Target, Tail protein: MTNGKQFNLGGLMLDLQLNGKAILNIEKRLGTSIMSLYMGGNGGVVLPATNKLLIVLQGANQTHGITDKDMIGGFEKYLEAGNTPMDLNNVIQELLDEAGFFGKKKDDTKTDGELAETTLDGEPTEVTDPEETL

Starting nanobody, numbered sequentially along its chain: QWQLVESGGGLVQAGGSLRLSCTASGFISGNGMMAWYRQTAGNEREWVAFIGMNDLIDYAKSVKGRFTISRDNAKNTVYLQMNSLKPEDTAVYYCATITYVKTTRELAIYWGQGTPVTVSS

Structure prediction before any mutation:
């Protein structure tokens, strides 16, 4: 159906892709930017509240018919399996990075681990999301 | 390594205007987030304005309607147009961005050095 990232939330198989439509719907539901969840009012980085993580996760999911109740139940089973809210945050951070939310370092081998291959100048790549160019 | 350079601060009379700029170097411009914060003596920094993906914009209540944030991606620059300035807007203004370091899976906030703004009555 789609070529998003597969994710198992406590038995719920999600197909995650943070495309433009998903972003708009998520931010409408949050009432603010997704990025504001990570920036504290006093300028520190914060871990978003778990319910906010679930809202982002659900909005990124391309599978039809997943309700809030399904997400809560899946999350409860996810925790019972020994996973943590930090594990969810890691998934969401990767989605945001792939969608181009974060700034990218230019040609510096220290801060981004190294390579120009991931930090190139042609980075409106988020505009060329593979899904849009089927 | 990273530099965010603010400019445009100064002394202005109440009711006046200033335009701040924040130019990033060592940072590839894109749809990334940029924000303005300000700090008065003895207080923590406070958020002022945000511009993010698809030019999603938000303002602190205290500046909404008076300040306008904008971006020129070709120049890797974010602007803060400050109108109808009040003495309580006196502060050092900082720009900031958030990055994701894939190798460590950590978020980092990068700050400029700040540009002082003084609004006299």
């Amino acid at each position: 159906m789609t070529n998003g990232k597969q994710f198992n939330l406590g038995g719920l198989m999600l197909d995650l892709q943070l495309n433009g439509k998903a972003i708009l719907n998520i931010e409408k539901r949050l009432g603010t930017s997704i990025m504001s969840l990570y920036m504290g009012g006093n300028g520190g980085v914060v871990l978003p509240a778990t319910n906010k993580l679930l809202i982002v996760l659900q909005g990124a999911n391309q599978t039809h018919g997943i309700t809030d109740k399904d997400m809560i139940g899946g999350f409860e089973k996810y925790l019972e399996a020994g996973n943590t809210p930090m594990d969810l945050n890691n998934v969401i951070q990767e989605l945001l990075d792939e969608a181009g939310f974060f700034g990218k370092k230019k040609d510096d081998t220290k801060t981004d681990g190294e390579l120009a291959e991931t930090t190139l100048d042609g980075e409106p790549t988020e505009v060329t999301d593979p899904e849009e160019t089927l | 390594q990273w530099q965010l350079v603010e400019s445009g601060g100064g002394l202005v009379q109440a009711g006046g205007s200033l335009r701040l700029s924040c130019t990033a170097s060592g940072f590839i411009s894109g749809n990334g987030m940029m924000a303005w914060y300000r700090q008065t003596a003895g207080n923590e920094r406070e958020w002022v304005a945000f511009i993010g993906m698809n030019d999603l914009i938000d303002y602190a209540k205290s500046v909404k309607g008076r300040f306008t944030i904008s971006r020129d991606n070709a120049k890797n620059t974010v602007y803060l147009q400050m109108n109808s300035l009040k003495p309580e807007d006196t502060a050092v203004y900082y720009c900031a961005t958030i990055t994701y370091v894939k190798t460590t899976r950590e978020l980092a906030i990068y700050w400029g050095q700040g540009t002082p703004v003084t609004v006299s009555s």

All structures and binding outcomes described here were computed, not measured.

## Round 1: L107T

The first replacement changed binder Leu107, in CDR3, which lay against target Tyr38, Val45, Gln93 and Phe102. Edited by L107T, the binder was predicted to bind less strongly, so the starting design remained the parent, the best design so far. Thr107 reached only Val45 and Gln93, and the pose shifted, breaking backbone hydrogen bonds elsewhere. Threonine was probably too short to reach the aromatic rings.

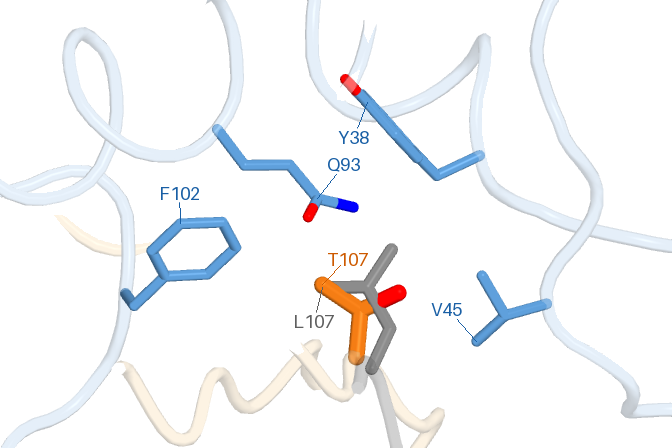
L107T, with the old side chain gray, the new one orange, and target Tyr38, Val45, Gln93 and Phe102 blue. Dashes in these pictures mark polar contacts in a single prediction; some don't hold up in repeat predictions, and the text doesn't count them.

## Round 2: I109V

Binder Ile109, also in CDR3, touched target Gly44 and Val45. Predicted binding after I109V was stronger, and this variant became the parent. Val109 met target Met39 in a shifted pose, while binder Ile98 gained contact with target Tyr38. The shorter side chain may have let its neighbors settle closer.

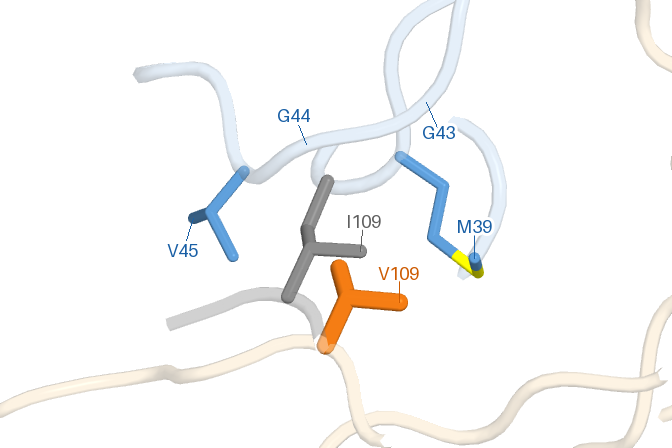
I109V beside target Met39, Gly43, Gly44 and Val45.

## Round 3: G32A

Binder Gly32, in CDR1, only grazed target Gly100 and Phe101. After G32A, the binder was expected to bind about as before, and the parent was kept. Ala32 reached target Phe102, but binder Ile98 lost a backbone hydrogen bond to target Gly103, perhaps cancelling any benefit.

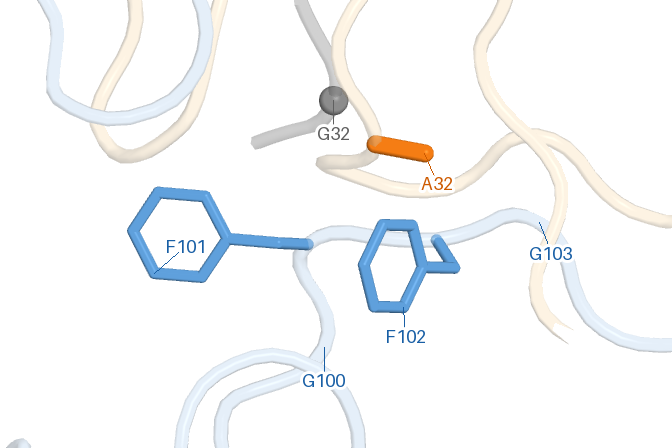
G32A beside target Gly100, Phe101, Phe102 and Gly103.

## Round 4: G32F

The same glycine, at the fringe of target Gly100 and Phe101, became phenylalanine. Compared with the parent, the binder carrying G32F showed essentially no change in predicted affinity and was set aside. Phe32 lay against target Phe102 and Gly103. There seemed to be room for a ring, but little reward for it.

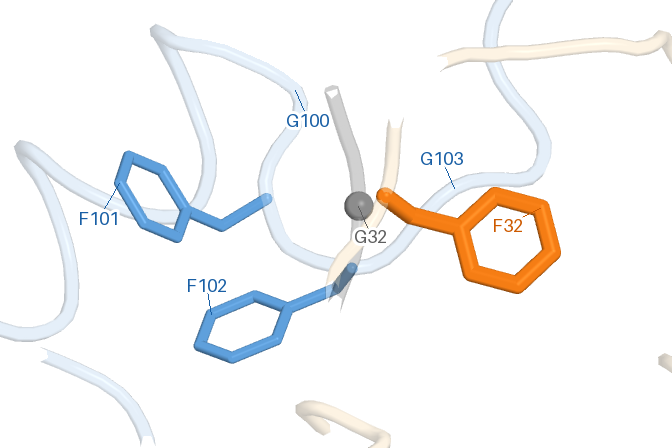
G32F near target Gly100 through Gly103, with the parent overlaid on the new pose.

## Round 5: L56H/R105K

Binder Leu56, in CDR2, contacted target Glu27 and Ser33, while Arg105, in CDR3, touched target Asn90. The binder bearing L56H/R105K was predicted to perform like the parent, which was retained. His56 had no lasting target contact, and Lys105 only brushed target Gln93. Neither original side chain appeared essential in this parent.

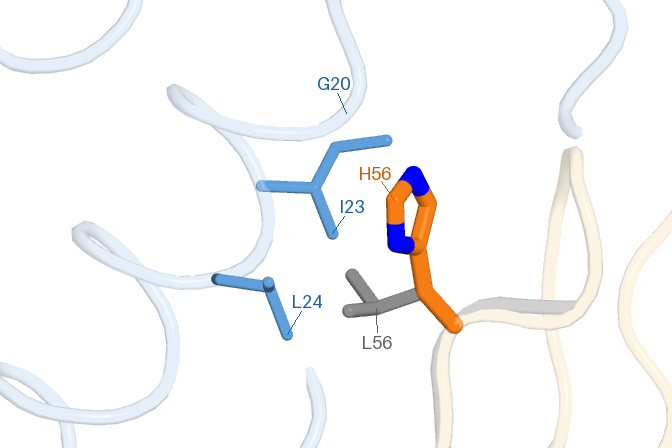
L56H near target Gly20, Ile23 and Leu24, with the parent overlaid on the new pose.

## Round 6: M53G

Binder Met53, in CDR2, rested against target Phe101. Edited by M53G, the binder was predicted to bind far more strongly and became the parent. Gly53 formed a backbone-to-backbone hydrogen bond with Phe101. As the pose shifted, binder Met33 traded target Met39 for Phe101 and Phe102, and binder Tyr37 moved its hydrogen bond from the backbone of target Gly40 to that of Gly44. Removing the side chain probably let CDR2 approach closely enough to pair with the target loop.

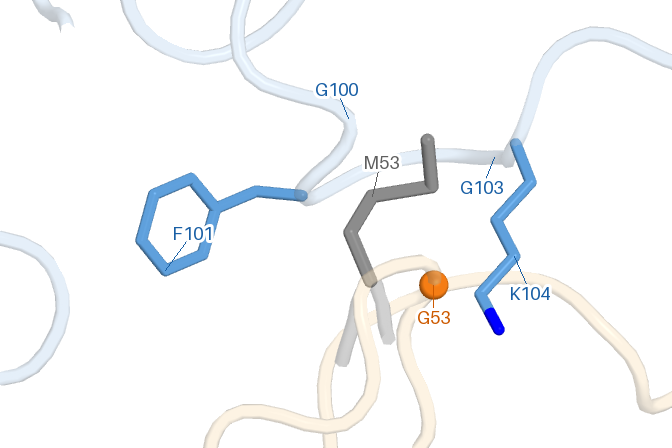
M53G near target Gly100, Phe101, Gly103 and Lys104, with the previous parent overlaid on the new pose.

## Round 7: E106S

Binder Glu106, in CDR3, made only glancing contact with target Gln93. Computed binding after E106S was about the same, and the parent stood. Ser106 was equally peripheral, suggesting that the charge contributed little.

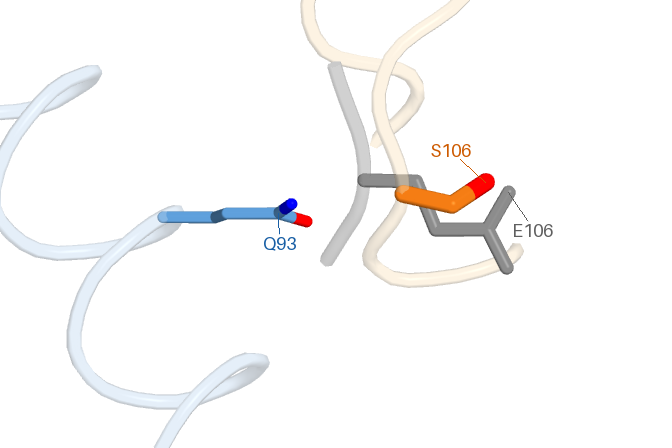
E106S beside target Gln93.

## Round 8: G32H/M33Y

In CDR1, binder Gly32 skimmed target Phe101 through Gly103, and Met33 nestled against target Met35, Phe101 and Phe102. After G32H/M33Y, the binder was expected to bind far more loosely, and the pair was dropped. In a different pose, His32 touched target Phe102 and Gly103, while Tyr33 met target Met35, Ser36 and Met39. Position 32 had tolerated a ring in an earlier parent, which cast suspicion on M33Y, but neither replacement was isolated.

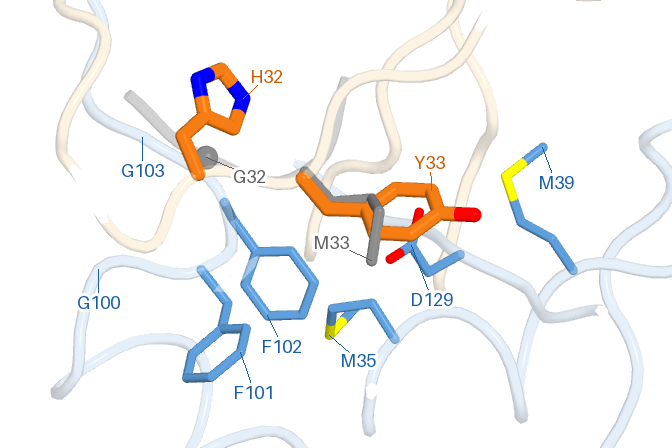
G32H/M33Y near target Met35, Met39, Phe101 and Phe102, with the parent overlaid on the new pose.

## Round 9: D58Y

Binder Asp58, in CDR2, hydrogen-bonded to target Ser33. Compared with the parent, the binder carrying D58Y showed a loss of predicted affinity and was not kept. Tyr58 still touched Ser33 but hydrogen-bonded to target Glu27 instead and reached Phe101, which binder Met33 no longer contacted. Binder Tyr37 also lost its bond to target Gly44. The ring may have displaced the binder from a better seating.

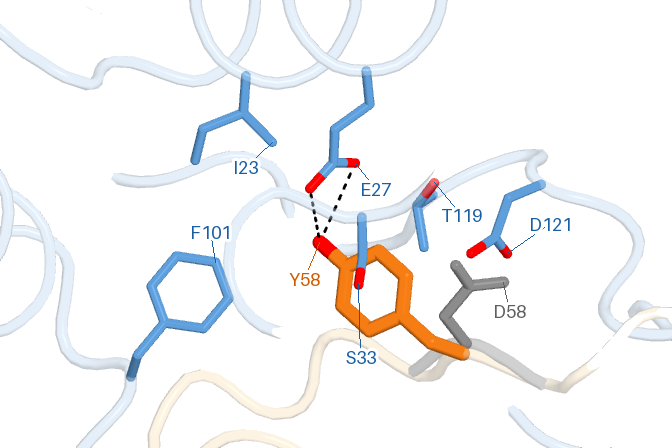
D58Y near target Ile23, Glu27, Ser33 and Phe101, with the parent overlaid on the new pose.

## Round 10: I98W

Binder Ile98, in CDR3, sat among target Met39, Val45 and Phe102. The binder bearing I98W was predicted to underperform the parent by a wide margin and was discarded. Trp98 exchanged Val45 for target Met35, while binder Met33 lost Phe102 and Tyr37 lost target Gly44. The indole was probably too bulky for this hydrophobic cluster.

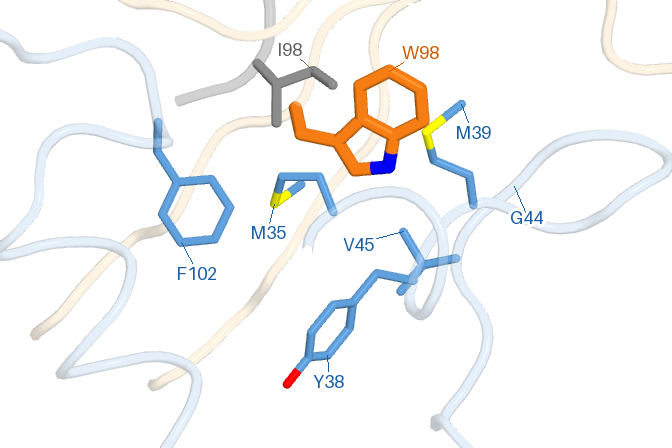
I98W among target Met35, Met39, Val45 and Phe102.

## Round 11: A35F

Binder Ala35, in CDR1, scarcely reached target Met39. Edited by A35F, the binder was predicted to bind far less strongly, so alanine stayed. Phe35 made fuller contact with Met39, but the nanobody adopted a different pose. The parent's arrangement apparently had no space for a ring here.

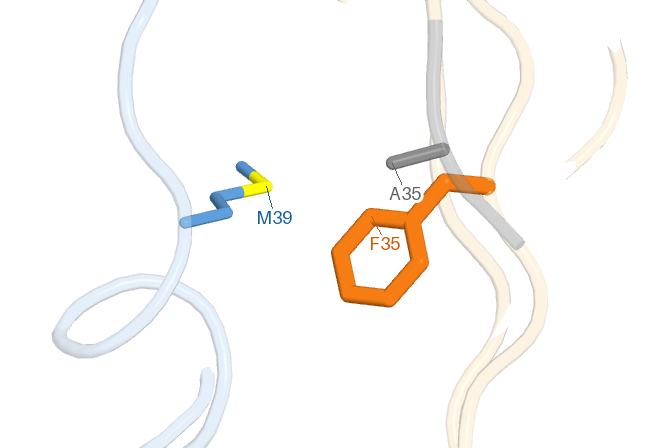
A35F beside target Met39.

## Round 12: R105L/L107Y

Binder Arg105 touched target Asn90, and Leu107 leaned on target Tyr38, Gln93 and Phe102. Modelled binding after R105L/L107Y was far weaker, and the parent was retained. Both new residues kept those partners, and Tyr107 added target Val45, but binder Ile98 lost Phe102 and Val109 lost target Gly44 and Val45. A hydroxyl may have suited this largely nonpolar patch poorly, although R105L could also have contributed.

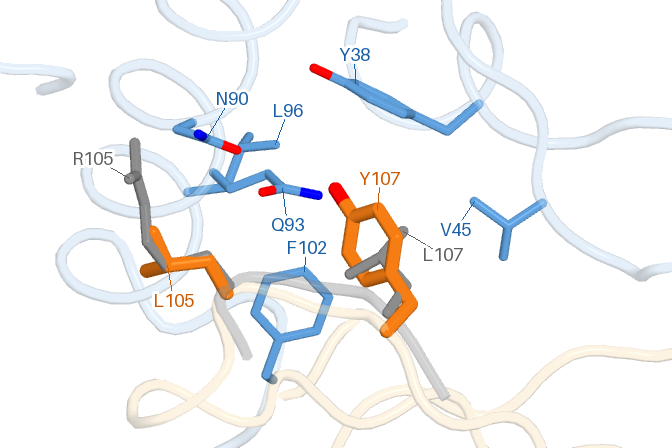
R105L/L107Y near target Tyr38, Val45, Asn90, Gln93 and Phe102, with the parent overlaid on the new pose.

## Round 13: Y100R/R105T

Binder Tyr100, in CDR3, lay across target Gln93, Glu94, Asp97 and Phe102, with Arg105 against target Asn90. After Y100R/R105T, the binder was expected to bind much more loosely, and neither replacement was kept. Arg100 made a salt bridge to Asp97 and a hydrogen bond to Asn90, and the Thr105 backbone bonded to Gln93, but binder Ile98 lost Phe102. The new polar contacts may not have compensated for the ring, though the two replacements' effects were not separated.

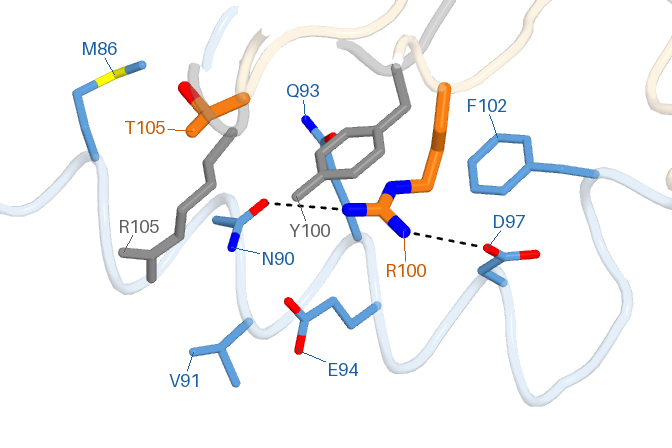
Y100R/R105T beside target Asn90, Gln93, Glu94, Asp97 and Phe102.

## Round 14: G32A

Alanine was tried again at binder Gly32, which now lightly touched target Phe101 through Gly103. Compared with the parent, the binder carrying G32A showed no appreciable change in computed affinity, so glycine stayed. Ala32 only grazed Phe102 and Gly103, again suggesting a marginal position.

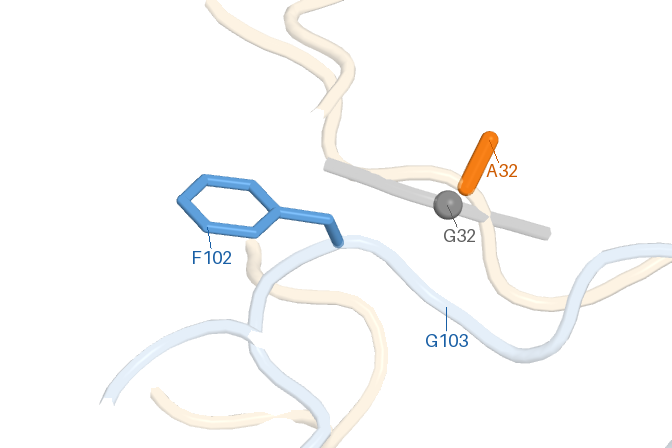
G32A near target Phe102 and Gly103, with the parent overlaid on the new pose.

## Round 15: L107F

Binder Leu107 still contacted target Tyr38, Gln93 and Phe102. The binder bearing L107F was predicted to perform like the parent and was not carried forward. Phe107 kept these partners and added target Met35 and Val45, while binder Val109 lost target Gly44. A nonpolar ring evidently fitted, but leucine seemed sufficient.

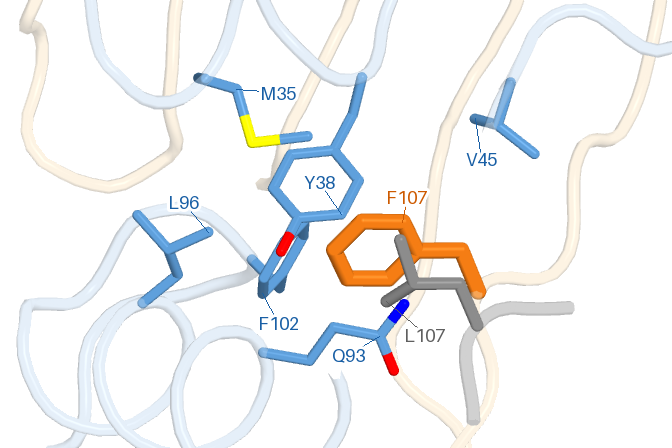
L107F among target Met35, Tyr38, Val45, Gln93 and Phe102.

## Round 16: G52T/R105Y

Binder Gly52, in CDR2, was just within reach of target Phe101, and Arg105 rested on target Asn90. Edited by G52T/R105Y, the binder was predicted to bind more strongly and became the parent. Thr52 pressed against Phe101, Tyr105 kept Asn90, and binder Tyr100 gained a hydrogen bond to target Glu94. Closer packing at Phe101 or better seating on the target helix could explain the gain, but neither replacement was tested alone.

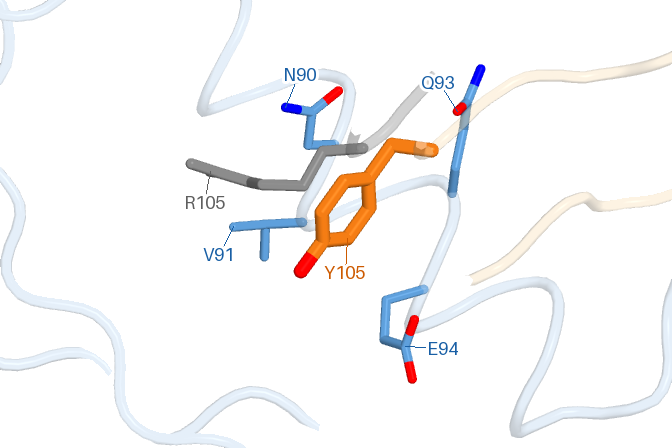
R105Y beside target Asn90, Val91, Gln93 and Glu94.

## What the predictions favored

The best design carried G52T/M53G/R105Y/I109V. It had a confidently modelled interface and was predicted to bind far better than the start.

Final sequence: QWQLVESGGGLVQAGGSLRLSCTASGFISGNGMMAWYRQTAGNEREWVAFITGNDLIDYAKSVKGRFTISRDNAKNTVYLQMNSLKPEDTAVYYCATITYVKTTYELAVYWGQGTPVTVSS

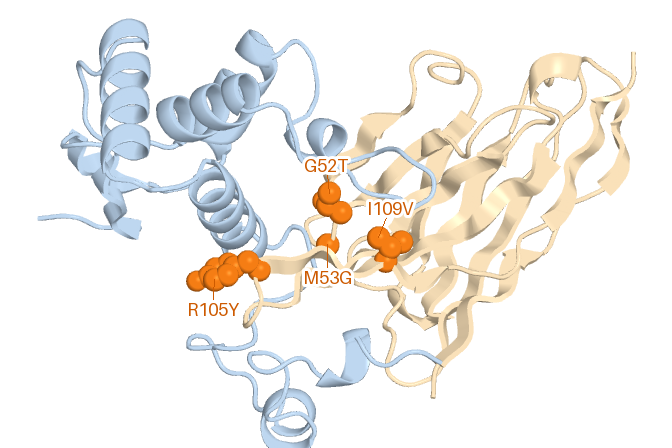
The final complex, with the target pale blue, the binder pale orange and side chains differing from the start as orange spheres.

The predictions favored hydrophobic side chains of moderate size against target Met35, Tyr38, Met39, Val45 and Phe102: binder Met33, Ile98, Val109, and leucine or phenylalanine at 107. Binder Tyr37, Trp47 and Phe50 added aromatic contact around Met39.

In CDR2, they favored glycine at 53, whose backbone paired with target Phe101, and aspartate at 58, bonded to target Ser33. Binder Tyr100 covered the target helix from Gln93 to Asp97, and Thr52 and Tyr105 were favored as a pair. Binder positions 32 and 106 tolerated the single replacements tried.

The predictions argued against large rings at binder positions 35, 58 and 98, threonine at 107, and the combinations G32H/M33Y, R105L/L107Y and Y100R/R105T. Overall, they favored a close backbone approach and an intact hydrophobic cluster over new contacts that disturbed either.